The target is a bacterial acylphosphatase.

Target sequence: MKRAHIWVSGKVQGVFYRATAKEIAKRLRLKGWVRNLPDGRVEIVAEGDEDALRAFVDWCWEGPPLARVEDVKVVWEEATGEFDDFYVRY

Starting nanobody (VHH): EVQLLESGGGEVQPGGSLRLSCAASGFTISFKSLSWYRQAPGKQREWVSTIVVADYTFYAESVKGRFTISRDNAKNTLYLQMSSLRAEDTAVYYCAKPPLSGGRTRRGEKLYYWGQGTLVTVKP

In silico complex, binder last:
């Protein structure tokens, strides 16, 4: 089990990014959260299977159809196991 | 080298059905984002449908309920099942793959890989 800390830049707020990321993460059995940052980015923490996380990070570059993703920063960390579901955090 | 080859286009009556195929080579389609686009004569290319990781799918409003995107990982092939076809669905249909690392033109546009297209004609 691995942990990815992700920041997504571009036109990524107000385009259903958080809702879409939550549904995809749940289908991938990932746990963690997604939130909007005041600076316009989307921040995600996700834990789960390493292959599922890599596929999820790949998707973050695409985003939902209305998004225009310009950059994705990923920091790989040791999983804590602290999460029981995947939430939108405010 | 990434290559996409569309097939399955043809003429069909209104209300009819067609299934388009996009054979991919140079990458494995599993867990990748793949899209269908179309371009009618004299119009700009428009987005039709996208399939992403975990087979989550998106559709343009104009095709919801009539078109279904899918893929067969064993055949490395993307599909678009079209039903209840209308005259406004007449277009060249393209399969498209975004770059893995978000490659873009200097204007910030995504650098998609495109197939050559397959023509769908819905006759009156």
């Amino acid at each position: 089990m691995k942990r990815a800390h992700i920041w997504v830049s571009g036109k990524v707020q107000g385009v259903f990014y958080r809702a879409t990321a939550k549904e995809i993460a749940k289908r991938l059995r990932l746990k963690g959260w997604v939130r909007n940052l005041p600076d316009g980015r989307v921040e995600i923490v996700a834990e789960g299977d390493e292959d599922a996380l890599r596929a999820f990070v790949d998707w973050c570059w695409e985003g939902p159809p209305l998004a225009r993703v310009e950059d994705v920063k990923v920091v790989w960390e040791e999983a804590t196991g602290e999460f029981d579901d995947f939430y939108v955090r405010y | 080298e990434v290559q996409l080859l569309e097939s399955g286009g043809g003429e069909v009556q209104p209300g009819g059905s067609l299934r388009l195929s996009c054979a991919a080579s140079g990458f494995t389609i599993s867990f990748k984002s793949l899209s269908w686009y179309r371009q009618a004569p004299g119009k700009q290319r428009e987005w039709v449908s996208t399939i992403v990781v975990a087979d989550y799918t998106f559709y343009a409003e104009s095709v919801k309920g009539r078109f279904t995107i899918s893929r067969d990982n064993a055949k490395n092939t993307l599909y678009l099942q079209m039903s209840s076809l209308r005259a406004e669905d007449t277009a060249v249909y393209y399969c498209a793959k975004p770059p893995l690392s978000g490659g873009r033109t200097r204007r910030g546009e995504k650098l998609y890989y495109w197939g050559q297209g397959t023509l769908v004609t819905v006759k009156p």

All structures and binding changes here are computational predictions, not experimental observations.

## Mutant 1: K32A, V53Y

In the binder, CDR1 residue K32 forms a salt bridge with target D58, while V53 in CDR2 rests against target L28, A55 and W59. Together, K32A and V53Y are predicted to diminish binding sharply, and no reliable pose emerges. Alanine cannot keep the charge pair, and tyrosine may be too large for the valine's niche.

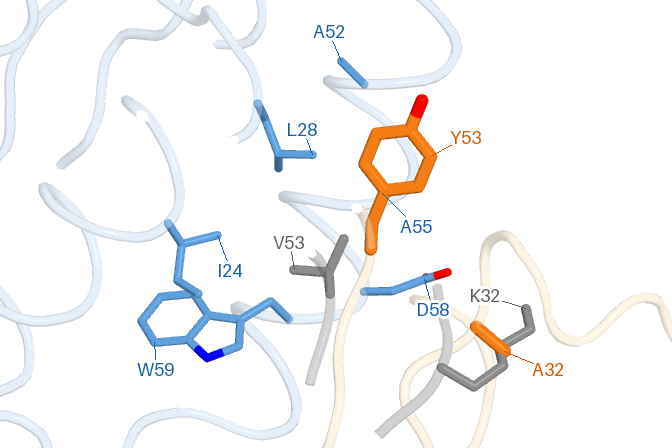
V53Y and K32A near target L28, A55, D58 and W59, with old side chains gray, new ones orange and target residues blue. In every panel, a dashed line is a polar contact in that particular model; the text counts only contacts that most of the models share.

## Mutant 2: A54Y, L100R

Binder A54 lies against target R27 and L28, with a backbone hydrogen bond to R27. L100 in CDR3 only grazes target D58. Predicted binding is greatly diminished, with no convincing placement of the binder. A ring may not fit where alanine sits, though the new arginine could also be responsible.

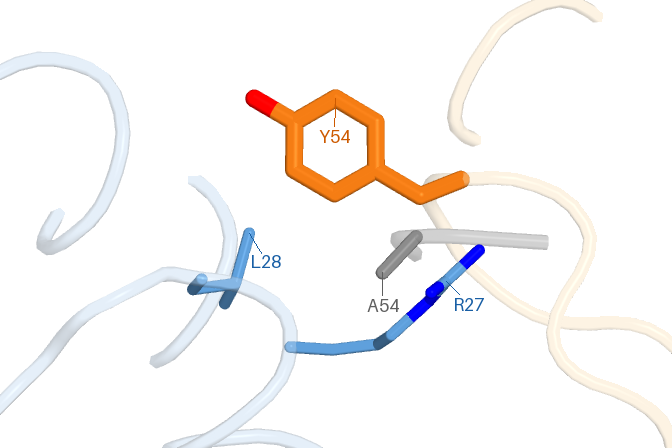
A54Y beside target R27 and L28.

## Mutant 3: F58Y, R104Y

F58 in CDR2 covers target T20, P64 and P65. R104 in CDR3 hydrogen-bonds to the backbone of target V69 but sits near another positive charge, target R68. These swaps are predicted to boost binding, and both carry forward.

Binder Y58 keeps the ring contacts and adds a hydrogen bond to target W59, while Y104 leans on target W61. The added hydroxyl, the new packing and relief of charge repulsion could all contribute.

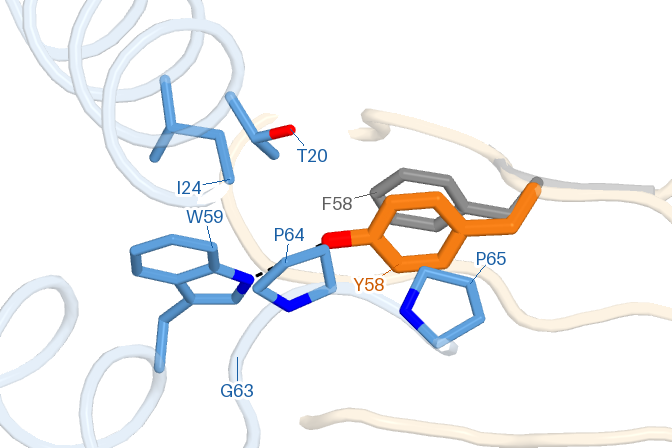
F58Y among target T20, W59, P64 and P65.

## Mutant 4: F31L, V53P

F31 in CDR1 touches target A55, and binder V53 meets target L28, A55 and W59. Relative to the best design so far, mutant 3, the pair is predicted to diminish binding. L31 still reaches target A55, and P53 keeps A55 and W59 but loses L28. The smaller side chains may fill this hydrophobic patch less well in this pose.

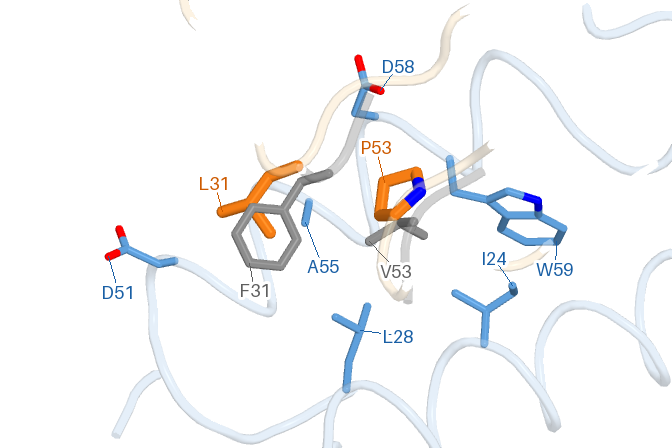
V53P and F31L near target L28, A55 and W59.

## Mutant 5: S33N, K110Y

Both binder residues engage target E62, S33 by packing from CDR1 and K110 through a salt bridge from CDR3. The swaps are predicted to diminish binding severely, leaving the pose uncertain. Losing the positive partner for the glutamate is a plausible cause, but its effect cannot be separated from that of S33N.

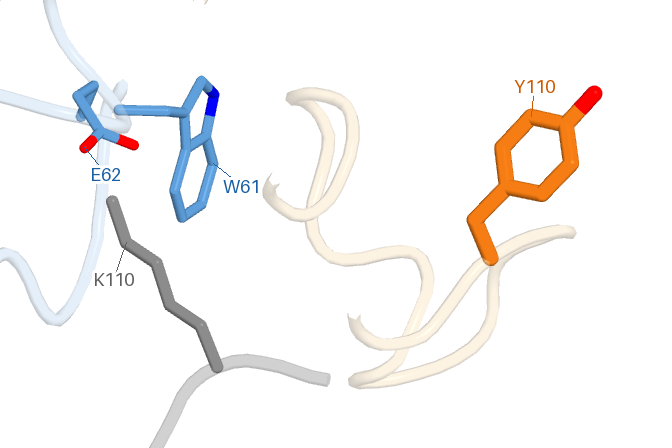
K110Y laid onto the earlier design's pose, beside target W61 and E62.

## Mutant 6: Y56D, P98H

Y56 in CDR2 lies along a target helix at T20, I24 and R27, whereas P98 in CDR3 just brushes target E62. This combination greatly diminishes predicted binding and yields no dependable complex. Aspartate is short and charged, so it probably cannot replace an aromatic ring spread across that helix.

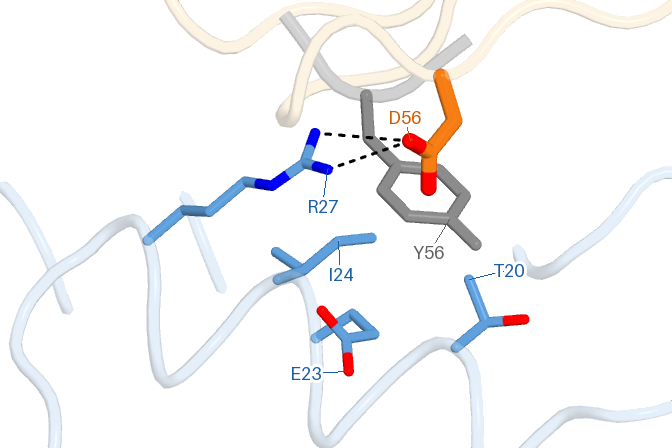
Y56D facing target T20, E23, I24 and R27.

## Mutant 7: D55K, R107K

D55 in CDR2 makes a backbone hydrogen bond to target R27, and R107 in CDR3 has only marginal contact with target R68. Binding is predicted to diminish steeply, and the new contacts cannot be trusted. Although the old bond uses the backbone, turning a negative side chain positive near an arginine could introduce repulsion.

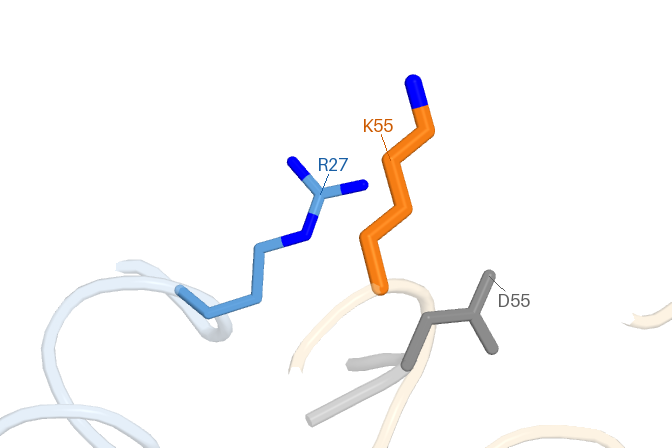
D55K next to target R27.

## Mutant 8: V53A, Y58F

Binder V53 sits against target L28, A55 and W59. Binder Y58 covers target T20, P64 and P65 and hydrogen-bonds to W59. Trimming both is predicted to diminish binding greatly, with no settled pose. The starting design docks with F58, so the reversal alone seems an incomplete explanation. Weakening the neighboring packing on target W59 at the same time may be too much.

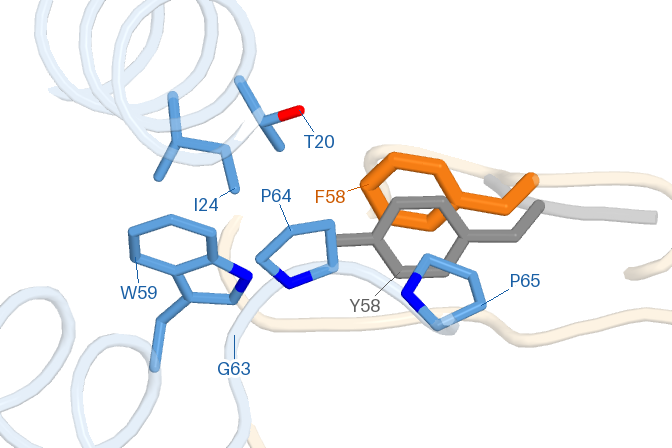
Y58F near target T20, W59, P64 and P65.

## Mutant 9: A54S, Y104R

Binder A54 nestles against target R27 and L28, and binder Y104 rests on target W61. Here too, modelled binding is strongly diminished and the pose is unclear. Serine brings a hydroxyl to a partly nonpolar contact, while arginine may restore the repulsion with target R68.

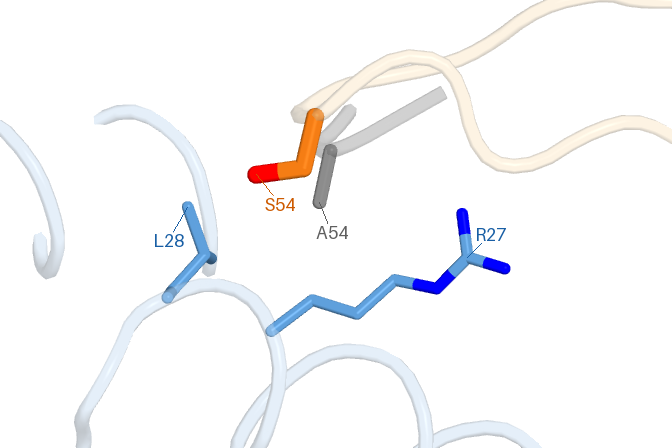
A54S beside target R27 and L28.

## Mutant 10: D55I, G108E, K110A

On the binder, D55 bonds through its backbone to target R27, G108 has no consistent partner, and K110 pairs with target E62. The triple swap is predicted to diminish binding heavily and gives no credible pose. It removes charges that complement the target and may restrict CDR3 by replacing a glycine, so no single cause stands out.

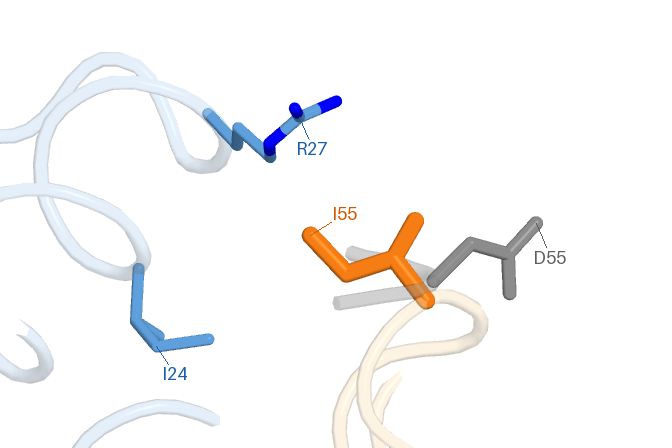
D55I near target I24 and R27.

## Mutant 11: S33L, Y104A

Binder S33 touches target E62, and binder Y104 touches target W61. The prediction is diminished binding, so mutant 3 remains the best design so far. L33 keeps the contact with target E62, but A104 finds no lasting partner. The missing ring may matter in this pose, or leucine may fit poorly.

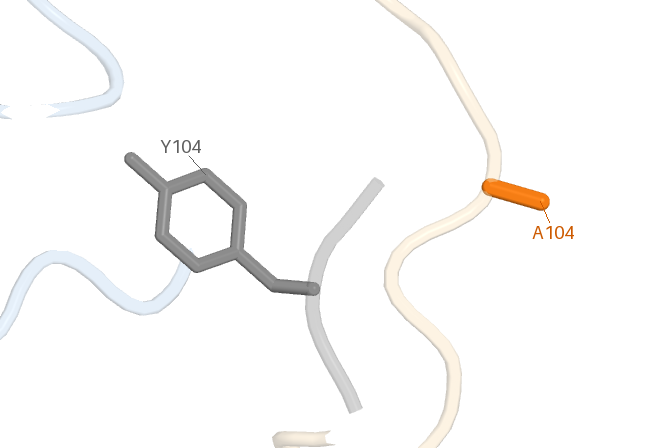
Y104A with the old binder laid onto the new pose and no target residue close enough to draw.

## Mutant 12: F31L, V53P, P98R

This repeats the swaps of mutant 4, where F31 meets target A55 and V53 meets L28, A55 and W59. It also replaces binder P98, which skims target E62. The combination is predicted to boost binding, and all three swaps are kept.

R98 forms a salt bridge with target D58, hydrogen-bonds to its backbone and lies against W61. L31 and P53 touch the same residues as in mutant 4. As the pose shifts, binder S33 gains hydrogen bonds to target D58 and binder T50 reaches target E62, while binder Y56 and Y104 leave target T20 and W61, respectively.

Only P98R separates this from mutant 4, so it earns the credit in this background, probably because a long positive side chain suits the acidic helix face.

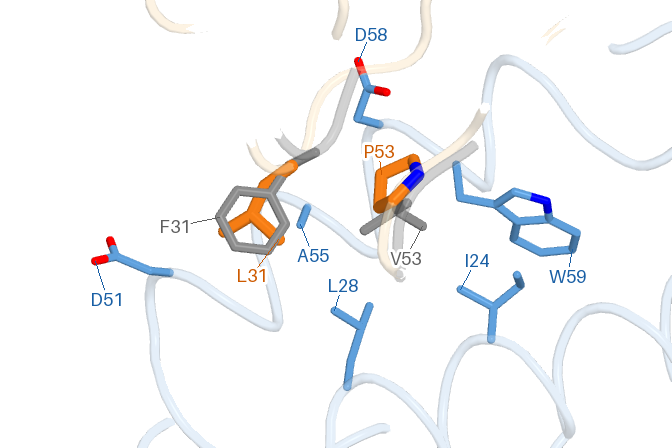
V53P and F31L against the target surface around L28, A55 and W59.

## Mutant 13: R98T, L111Y

Binder R98 engages target D58 and W61, while L111 in CDR3 makes no persistent contact. Replacing them is predicted to diminish binding relative to mutant 12. T98 hydrogen-bonds to target E62, and Y111 stays unengaged. Binder L100, Y104 and K110 gain hydrogen bonds, but these apparently do not make up for the arginine's charge and reach.

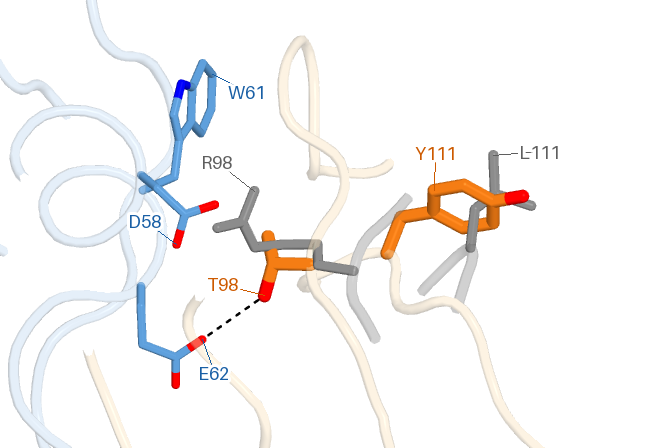
R98T and L111Y with target D58, W61 and E62.

## Mutant 14: S33R, R98I, T105V

Binder S33 and R98 both bond to target D58 and touch E62 and W61, respectively. Binder T105 only grazes target W61. Predicted binding diminishes drastically, without a trustworthy pose. Isoleucine cannot keep the salt bridge, and an arginine at binder position 33 may be too crowded to take over.

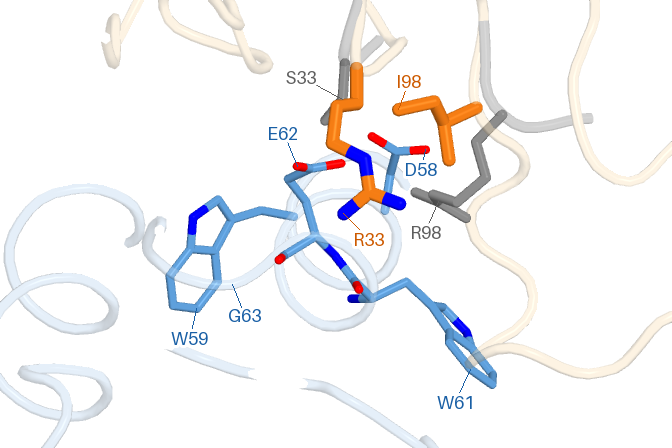
S33R and R98I laid onto the earlier design's pose, near target D58, W61 and E62.

## Mutant 15: S30R, S33I

In CDR1, S30 has no regular target contact, while S33 hydrogen-bonds to target D58 and touches E62. This pair is predicted to boost binding greatly and gives the new best design so far.

I33 rests on target E62 without the serine's hydrogen bonds, and the pose moves again. Binder Y56 regains target T20 and binder K110 pairs with target E62. Meanwhile, binder T50 and V52 leave that glutamate, and R98 loses its bond to the backbone of target D58.

Isoleucine's branched shape may seat the binder better. R30 finds no steady partner, so direct contacts do not explain any part it plays.

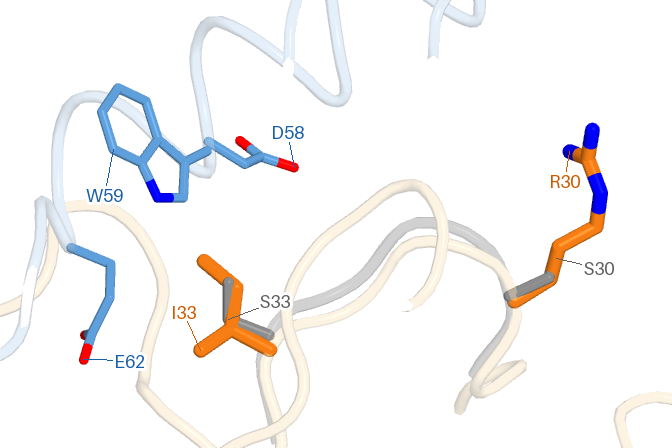
S33I and S30R with target D58, W59 and E62.

## Mutant 16: P53L, G108E

Binder P53 now touches target L28, A55 and W59, and binder G108 makes a backbone hydrogen bond to target R68. The swaps are predicted to diminish binding sharply.

L53 keeps the proline's partners and even reaches target F56. However, E108 loses its target contact, and binder K110 loses its salt bridge to target E62. Disturbing CDR3 may outweigh the added packing, or leucine may strain its niche.

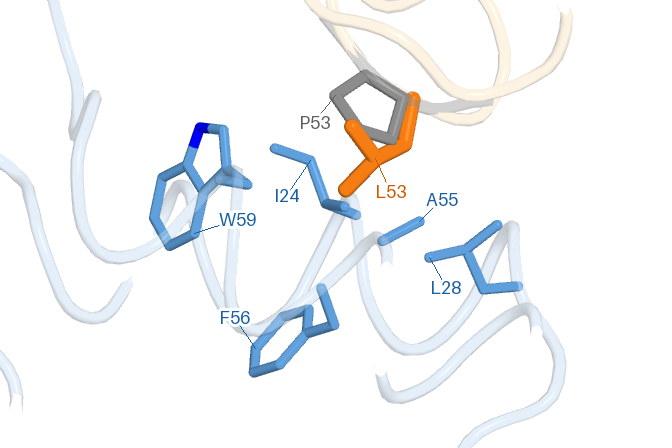
P53L among target L28, A55, F56 and W59.

## Mutant 17: D55Y, Y56I, Y58M

Binder D55 bonds to target R27, and Y56 spans target T20, E23, I24 and R27. Binder Y58 covers target T20, P64 and P65 while hydrogen-bonding to W59 and the G63 backbone. Changing all three greatly diminishes predicted binding, and no clear pose remains. Isoleucine and methionine probably cannot reproduce the flat packing or hydroxyl bonding of the tyrosines.

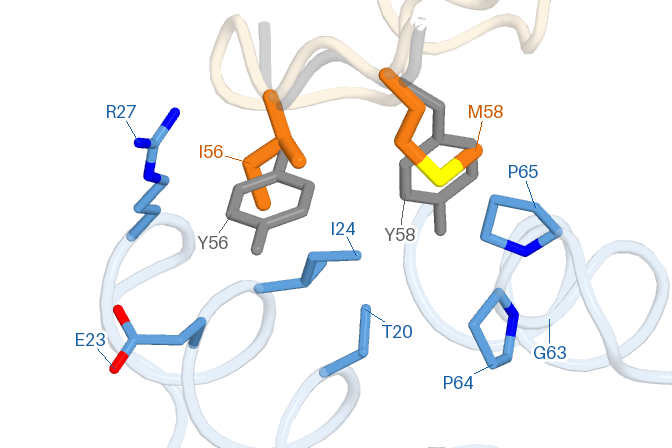
Y58M and Y56I laid onto the earlier design's pose, near target T20, I24, R27 and P64.

## Mutant 18: I33P, Y56F, Y58E

Binder I33 touches target E62, Y56 lines the target helix from T20 to R27, and Y58 sits by target W59, P64 and P65. Binding is predicted to diminish severely, with the complex left poorly defined. Proline may distort CDR1, and glutamate puts charge on a largely nonpolar surface. The milder Y56F cannot be judged in this company.

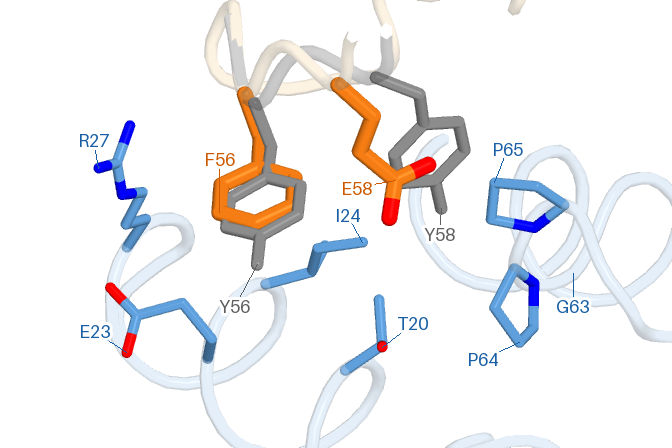
Y58E and Y56F near target T20, I24, R27, P64 and P65.

## Mutant 19: P99V, Y104G

In CDR3, P99 has no stable target contact, while Y104 now leans on target R68 and hydrogen-bonds to the V69 backbone. Compared with mutant 15, these swaps are predicted to boost binding, and both are kept.

V99 makes no steady contact and G104 merely brushes target W61, but binder L100 now settles against target D58 and W61. The benefit is probably indirect: removing a proline and adding a glycine may let the loop bring its leucine into place.

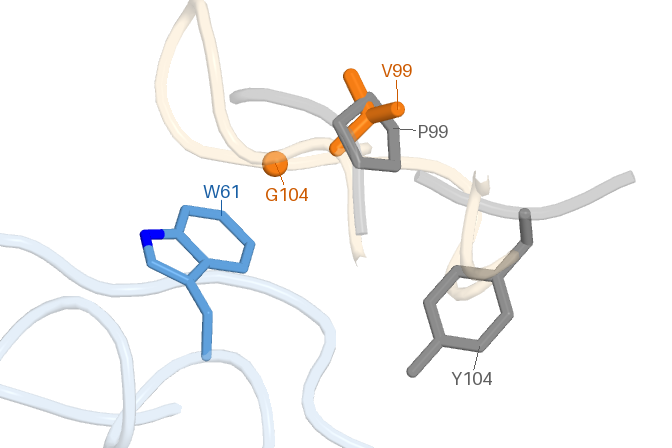
Y104G and P99V near target W61, with the old binder laid onto the new pose.

## The resulting design

Mutant 19 is the best overall. It carries S30R, F31L, S33I, V53P, F58Y, P98R, P99V and R104G, which together are predicted to boost binding greatly over the starting nanobody.

Final sequence: EVQLLESGGGEVQPGGSLRLSCAASGFTIRLKILSWYRQAPGKQREWVSTIVPADYTYYAESVKGRFTISRDNAKNTLYLQMSSLRAEDTAVYYCAKRVLSGGGTRRGEKLYYWGQGTLVTVKP

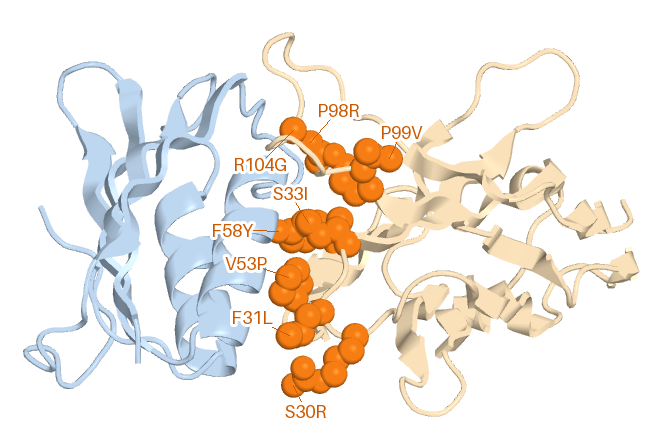
The whole final complex, with the target pale blue, the binder pale orange and side chains that differ from the start as orange spheres.

## What this target wants

The predictions favor a CDR2 that combines aromatic rings with compact residues. Binder Y56 covers the target helix from T20 to R27, and Y58 lies on target P64 and P65 while hydrogen-bonding to W59 and the G63 backbone. Binder V52, P53 and A54 fit the patch formed by target L28, A55 and W59, flanked by binder L31, and framework W47 meets target P65. The backbones of binder A54 and D55 hold target R27. The L31 and P53 pair is favored only once R98 accompanies it.

Around target D58, W61 and E62, the preference is for positive charge alongside nonpolar packing. Binder R98 and K110 both end up paired with target E62, while binder I33 and L100 rest on the same helix. Binder position 104 needs no large side chain in the final loop.

The predictions argue against bulky residues at binder positions 53 and 54, nonaromatic residues at 56 and 58, replacing D55 or G108, and removing the positive charge at 98 or 110. Those swaps all come in combinations, so treat each warning as a pattern rather than an isolated effect.